Editing a nanobody against a Knr4/Smi1-like protein

The target is a Knr4/Smi1-like domain-containing protein from Bacillota.

Target sequence: MSFNLMSLQAMEKSKGYFQNRNALLTEFPEYFTDEDIEEMKDERIKPYLFNKKWIPFAEYCDSCFLMLDFDPAKEGKEGQIICYIHDPDEVIYAAESLTKLIEGIMEEIE

Starting nanobody, numbered sequentially rather than by an antibody scheme: QVQLQESGGGLVQPGGSLRLSCAASGTLFSLHTMGWYRQAPGKERELVASILPFRRTKYAESVEGRFTISRDNVKNTLYLQMNSLKPEDTAMYYCRDDDLESWGQGTQVTVSS

Folding the sequences together gives this model.
Amino acid sequence: MSFNLMSLQAMEKSKGYFQNRNALLTEFPEYFTDEDIEEMKDERIKPYLFNKKWIPFAEYCDSCFLMLDFDPAKEGKEGQIICYIHDPDEVIYAAESLTKLIEGIMEEIE
Amino acid sequence: QVQLQESGGGLVQPGGSLRLSCAASGTLFSLHTMGWYRQAPGKERELVASILPFRRTKYAESVEGRFTISRDNVKNTLYLQMNSLKPEDTAMYYCRDDDLESWGQGTQVTVSS
């Protein structure tokens, strides 16, 4: 397991990309069918592709970003960790907090 | 250490169905590429199906259309639905976390004649 913390400059650049607008998955019908959206459904994550309250802080694998989620859905928690994955674009749940993310990483290397 | 535990194997008649499960003990399950592998007696272990963190799947040609890999990121469980089973599917089936290179202990599937 490896990820790289982003510099403040990289975070500002990524923040501009992710924090320019709120955009629901339904706004991109050429990429996401209703069936895709239902399969992607996670009651902890609001069904956005982009959300101003999602704060990227690390890169995980090629083309993947870990983000703090300050606008969780009903079953989620403020400050939970989600992952944005390119090609195809998808947002998935990673951990309930930064602390739990770190604990999970430490568990993997033992 | 992360541990993987398979279940759901058994004896089934040709044409029957089984559903394999693999419980993962790690908390970062959702971030990992997972796979099912099998090994028949006298043969090399082979990939049956894999699933990426965002649901992209791959299948061996011999099982395409009959087997379906899936995952439940809330329960940290990997599944293999096996339909239209053939005697050639008889093997020990293993769950693998491809990112950690970790293996389960395996569960036997036997399609009886």
């Amino acid at each position: 397991m490896s990820f790289n913390l982003m510099s403040l400059q990289a975070m500002e650049k990524s923040k501009g990309y992710f924090q320019n607008r709120n955009a629901l998955l339904t706004e991109f019908p050429e990429y996401f069918t209703d069936e895709d959206i239902e399969e992607m459904k996670d009651e902890r994550i609001k069904p956005y592709l982009f959300n101003k309250k999602w704060i990227p802080f690390a890169e995980y694998c090629d083309s993947c970003f870990l983000m703090l989620d300050f606008d969780p859905a009903k079953e989620g928690k403020e400050g939970q960790i989600i992952c944005y994955i390119h090609d195809p674009d998808e947002v998935i749940y990673a951990a309930e907090s930064l602390t739990k993310l770190i604990e999970g990483i430490m568990e993997e290397i033992e | 250490q992360v541990q993987l535990q398979e279940s759901g194997g058994g004896l089934v008649q040709p044409g029957g169905s089984l559903r394999l499960s693999c419980a993962a003990s790690g908390t970062l399950f959702s971030l990992h590429t997972m796979g099912w592998y099998r090994q028949a007696p006298g043969k090399e272990r082979e990939l049956v199906a894999s699933i990426l963190p965002f649901r992209r799947t791959k299948y061996a040609e011999s099982v395409e259309g009959r087997f379906t890999i899936s995952r439940d990121n809330v329960k940290n469980t990997l599944y293999l639905q096996m339909n239209s089973l053939k005697p050639e599917d008889t093997a020990m089936y293993y769950c693998r976390d491809d990112d950690l290179e970790s293996w389960g202990q395996g569960t036997q599937v036997t399609v009886s004649s």

All structures and binding changes here are computed predictions, not experimental observations.

1. The binder's Phe54, in the CDR2 loop, rests against the target's Ile85, Pro88 and Glu90. Does binding survive F54Y intact? Prediction: yes, it stays about the same. Tyr54 meets the same residues, suggesting that its hydroxyl adds little, while binder Arg55 loses its packing against target Glu39. The starting design remains the parent, the best design so far.

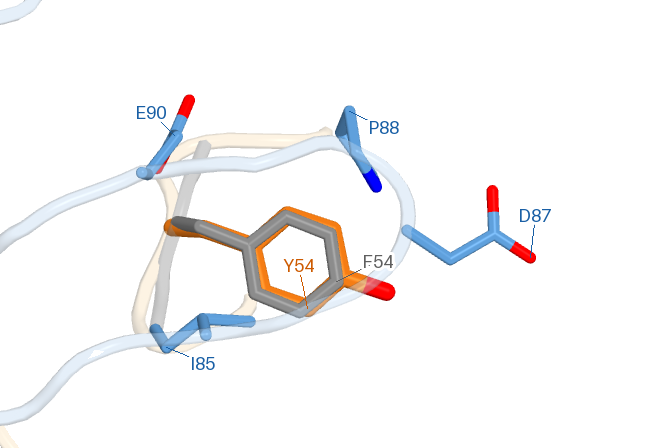
F54Y, with the old side chain gray, the new one orange, and target Ile85, Asp87, Pro88 and Glu90 blue. These views use one predicted model apiece and draw its polar contacts as dashes; the description keeps to bonds found in a majority of the models.

2. In CDR1, Leu28 lies against the target's helical Leu101, Gly104, Ile105 and Glu108, and Leu31 against its strand residues Tyr60, Cys83 and Ala94. Should L28I+L31V keep, gain or lose binding? Prediction: it likely loses binding. No reliable bound structure emerges. Both replacements stay hydrophobic, so shape or reach may matter at one or both sites.

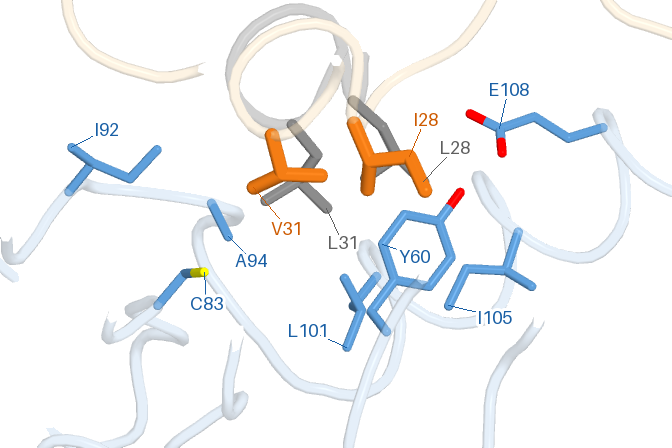
L28I+L31V near target Tyr60, Cys83, Ala94, Leu101 and Ile105.

3. L31Y+F54L changes the binder's contacts with target Tyr60 and Ile85, respectively, and their neighbours. How should it compare with the parent? Prediction: binding is likely impaired. The mutant's placement is uncertain. Tyrosine may be too bulky against the strands, but its effect is not isolated.

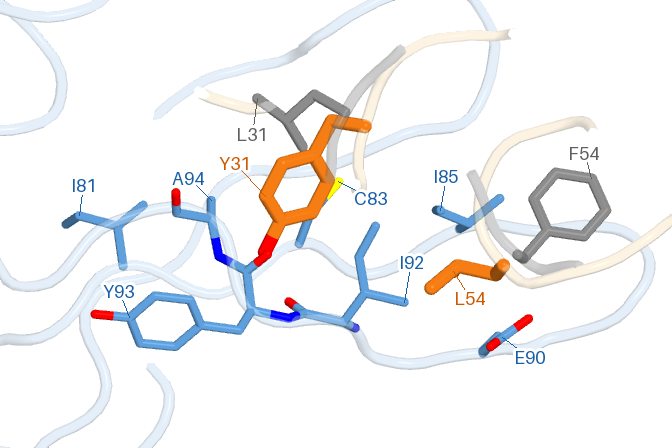
L31Y+F54L overlaid on the parent's pose, near target Cys83, Ile85, Glu90 and Ile92.

4. L28G+R56L replaces the helix-facing leucine and a CDR2 arginine that only grazes target Asp87 and Pro88. Does this mutant bind less well than the parent? Prediction: yes, less well. Its contacts cannot be assigned with confidence, though glycine would plausibly leave a gap where leucine sat.

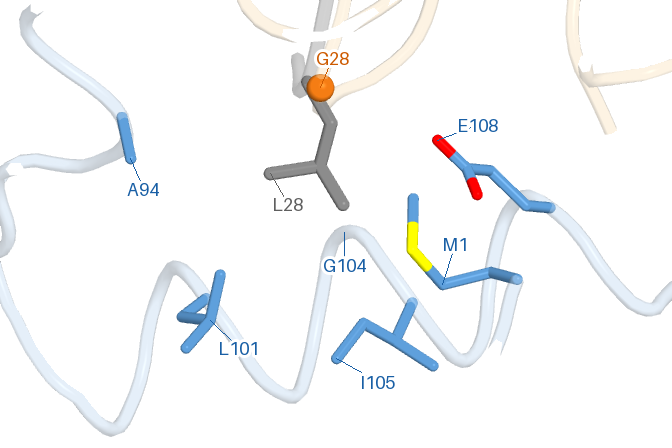
L28G overlaid on the parent's pose, near target Leu101, Gly104, Ile105 and Glu108.

5. Binder Ser30 hydrogen-bonds to the backbone of target Tyr93, and binder Arg55 leans on target Glu39. Could S30F+R55G weaken the interaction? Prediction: yes, it likely does. There is no dependable pose, but phenylalanine cannot make serine's side-chain hydrogen bond and glycine cannot pack like arginine. Either loss could contribute.

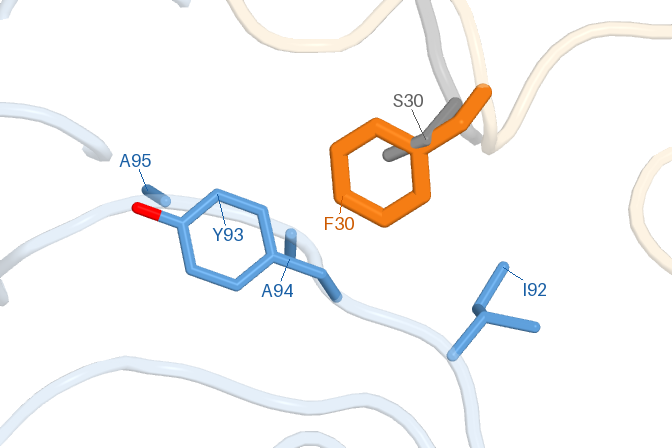
S30F overlaid on the parent's pose, near target Ile92, Tyr93, Ala94 and Ala95.

6. The binder's Leu28 and its CDR3 residue Leu100 both touch target Glu108. Does L28K+L100E outperform the parent? Prediction: no, it underperforms. The binding geometry is unresolved. Lysine may sit poorly on the hydrophobic part of the helix, and glutamate may repel Glu108.

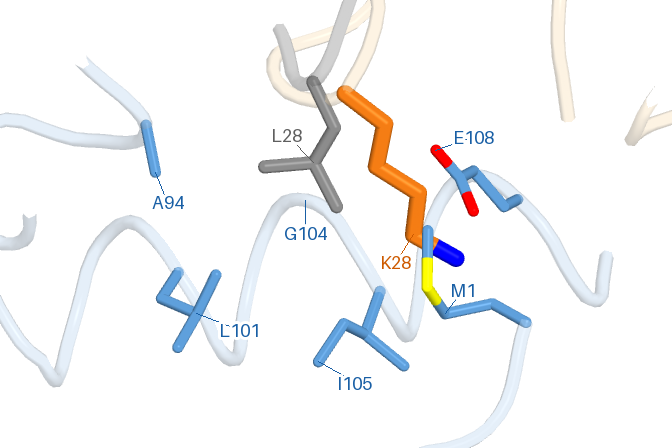
L28K overlaid on the parent's pose, near target Leu101, Ile105 and Glu108.

7. Gly26 in CDR1 just brushes target Glu107, while binder Phe54 meets target Ile85, Pro88 and Glu90. Does binding survive G26E+F54Y intact? Prediction: yes, roughly unchanged. Glu26 stays marginal, perhaps explaining why its charge is tolerated, and Tyr54 packs only against Ile85. Binder Thr27 gains contact with target Gly104 and a hydrogen bond to Glu107, while binder Leu28 loses target Glu108. The parent stays.

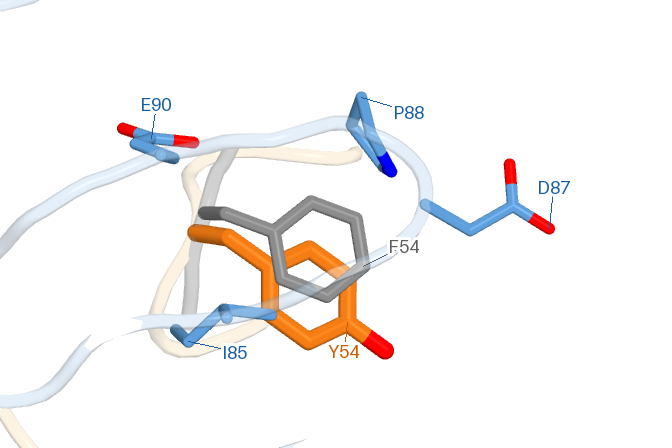
F54Y beside target Ile85, Asp87, Pro88 and Glu90.

8. G26R+L28T changes that same glycine near target Glu107 and the leucine on the helix. Is it expected to keep, gain or lose binding? Prediction: it likely loses binding. The mutant cannot be placed reliably. Smaller, more polar threonine may cover the helix poorly, though the arginine could also be responsible.

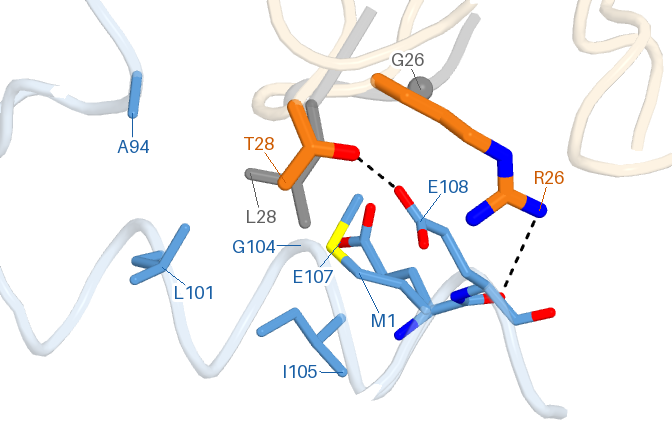
G26R+L28T near target Leu101, Gly104, Ile105, Glu107 and Glu108.

9. L31I alone reshapes the binder side chain facing target Tyr60, Cys83 and Ala94. What is the expected outcome relative to the parent? Prediction: binding likely improves. Ile31 trades Cys83 for target Ile92. Binder His32 now packs against and hydrogen-bonds to Tyr60, the backbone of binder Thr27 bonds to target Glu107, and binder Phe54 leaves target Ile85 and Pro88. The gain may come from the loops settling differently. This mutant becomes the parent.

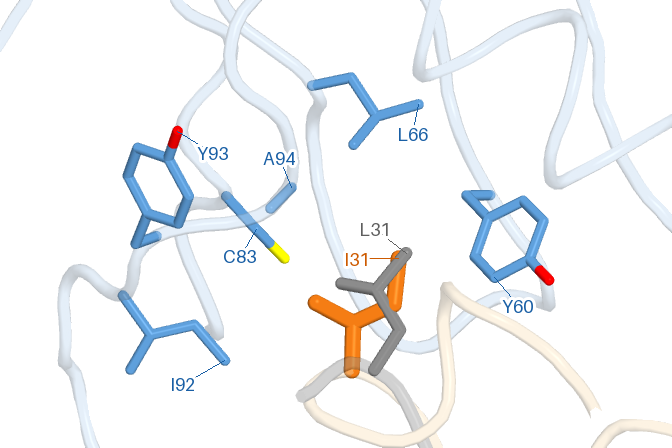
L31I among target Tyr60, Cys83, Ile92 and Ala94.

10. Binder Thr27 bonds to target Glu107 through both backbone and side chain, and binder Phe54 now lies against target Glu39, Met40, Glu90 and Ile92. Does T27S+F54L bind less well than the parent? Prediction: no, it binds better. Ser27 preserves the bonding, and Leu54 keeps Met40 and Ile92. Binder Leu52 and Pro53 gain packing against target Pro88 and Ile92, respectively, although binder Arg55 loses a salt bridge to Glu39. A smaller residue at 54 may let CDR2 settle closer. Both edits carry forward.

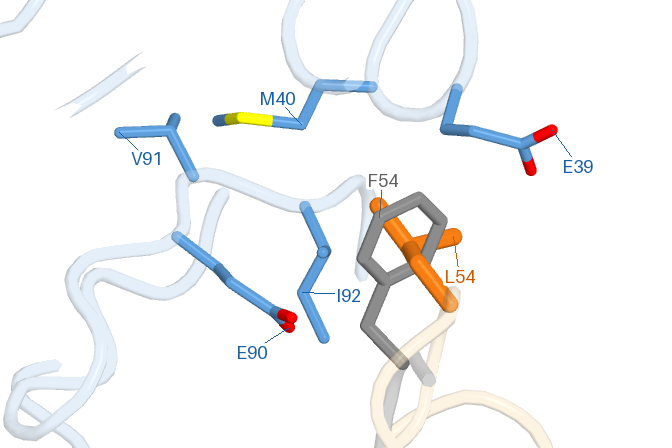
F54L near target Glu39, Met40, Glu90 and Ile92.

11. Binder Leu28 covers target Leu101, Gly104 and Ile105, while binder Arg55 hardly reaches target Glu39. Could L28K+R55M weaken the interaction? Prediction: yes, and severely. No trustworthy pose results. Both mutants with Lys28 fare worse, consistent with a cost for burying charge, though neither tests it alone.

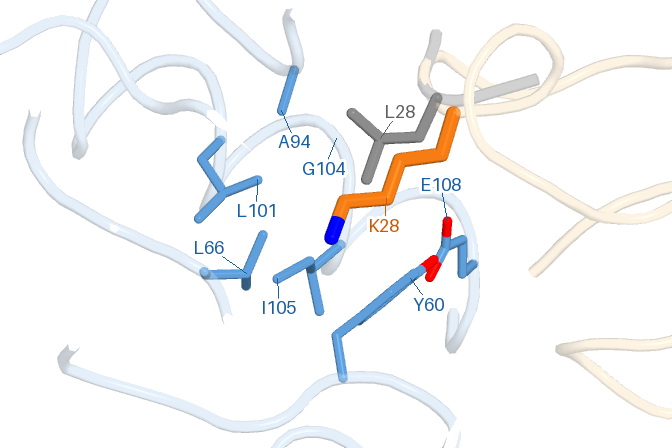
L28K overlaid on the parent's pose, near target Tyr60, Leu101, Gly104 and Ile105.

12. Binder Ile31 touches target Tyr60, Ile92 and Ala94. Does the reversion I31L outperform the parent? Prediction: no, they perform alike. Leucine keeps the same partners, so isoleucine's earlier advantage seems to depend on the surrounding loops. The parent retains Ile31.

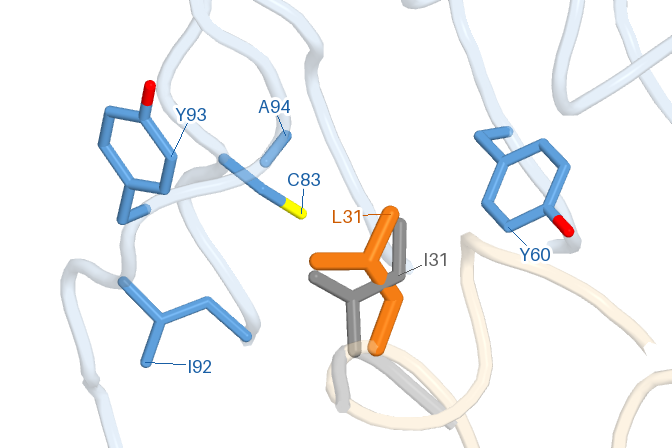
I31L among target Tyr60, Cys83, Ile92 and Ala94.

13. In CDR2, Pro53 rests on target Ile85 and Ile92, while Arg56 forms a salt bridge with target Asp36 and touches target Pro88. Does binding survive P53G+R56K intact? Prediction: yes, and it improves greatly. Gly53 makes only glancing contact. Lys56 keeps Pro88 and exchanges the salt bridge for hydrogen bonds to the backbone of target His86 and Asp87. Binder Leu52 gains target Ile85, binder His32 moves its packing from target Tyr60 to Met1 and Glu108, and binder Gln1 loses a backbone bond to target Glu110. Glycine's flexibility may help lysine reach the backbone carbonyls, but the credit cannot be divided. Both edits enter the parent.

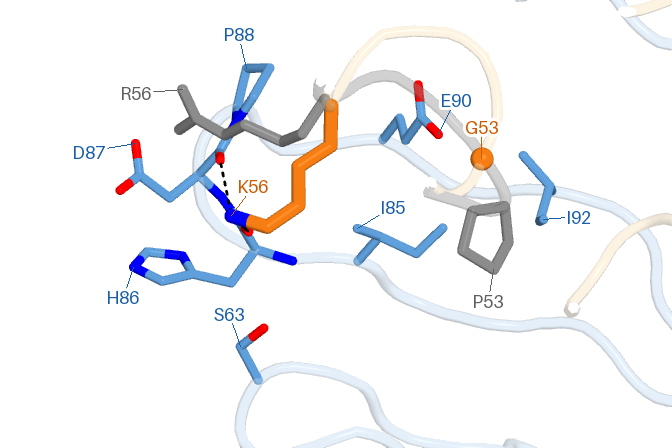
P53G+R56K, with the old binder overlaid on the new pose, near target Ile85, His86, Asp87 and Pro88.

14. Binder Leu28 sits against target Leu101, Gly104, Ile105 and Glu108. Should L28F keep, gain or lose binding? Prediction: it likely loses a great deal. Phe28 touches the same residues, but binder Gln1 and His32 lose their packing against target Glu110 and Glu108, respectively. The larger, flat ring may fit the helix poorly and displace its neighbours.

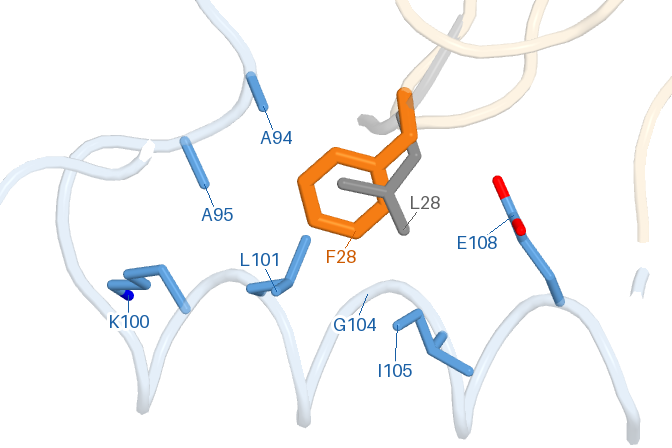
L28F against target Leu101, Gly104, Ile105 and Glu108.

15. Binder Gly53 skims target Ile85, Glu90 and Ile92, and binder Lys56 bonds to the target's His86 and Asp87 backbone. How should G53L+K56R compare with the parent? Prediction: binding is likely much impaired. Leu53 packs against glycine's neighbours plus target Cys83, and Arg56 keeps the backbone bonds while shifting from target Pro88 to Ile85. These contacts do not explain the drop, though loop strain might.

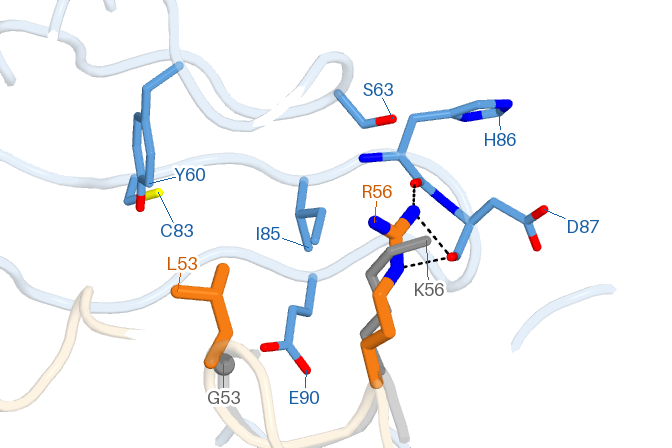
G53L+K56R near target Cys83, Ile85, His86, Asp87 and Glu90.

16. G53K+K56H replaces the same lightly touching glycine and backbone-bonding lysine. Does this mutant bind less well than the parent? Prediction: yes, far less well. Lys53 lies on target Ile85 and Ile92, and His56 retains target Asp87 and Pro88 but loses the bond to His86. Binder His32 leaves target Met1 for Tyr60. Charge on a hydrophobic surface, lost flexibility or histidine's shorter reach could each contribute. The parent stays.

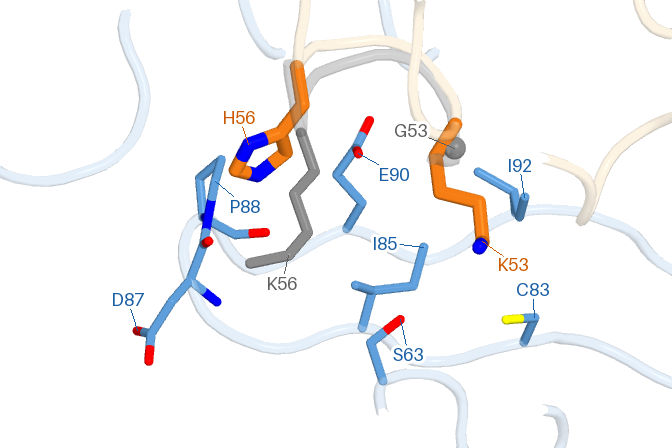
G53K+K56H near target Ile85, Asp87, Pro88 and Ile92.

The best design is mutant 13, which carries T27S+L31I+P53G+F54L+R56K. It is predicted to bind far better than the start, and its interface is modelled with confidence.

Final sequence: QVQLQESGGGLVQPGGSLRLSCAASGSLFSIHTMGWYRQAPGKERELVASILGLRKTKYAESVEGRFTISRDNVKNTLYLQMNSLKPEDTAMYYCRDDDLESWGQGTQVTVSS

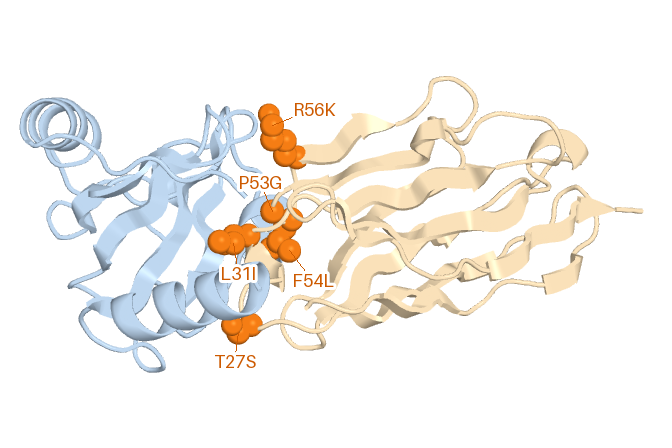
The final complex, with the target pale blue, the binder pale orange and side chains that differ from the start as orange spheres.

What does this target want from a binder? In CDR1, the predictions favor leucine at 28 against the target's helix, and isoleucine or leucine at 31 against its strands. Nearby, binder Ser30 hydrogen-bonds to the backbone of target Tyr93 and binder His32 to target Glu108, which binder Leu100 also touches, although none of these is tested alone.

In CDR2, they favor glycine at 53 paired with lysine at 56, which reaches the backbone of target His86 and Asp87. Binder Leu52 covers target Cys61 and Ile85, and the backbone of binder Leu54 bonds to target Glu90. Binder Arg55 ends up packed among target Phe32, Met40, Pro88 and Glu90, with a salt bridge to Asp36.

The predictions argue against replacing binder Leu28, since every mutant that does so fares worse, although only phenylalanine is tried alone. They also disfavor larger residues at 53 combined with the loss of Lys56, even when those side chains add contacts.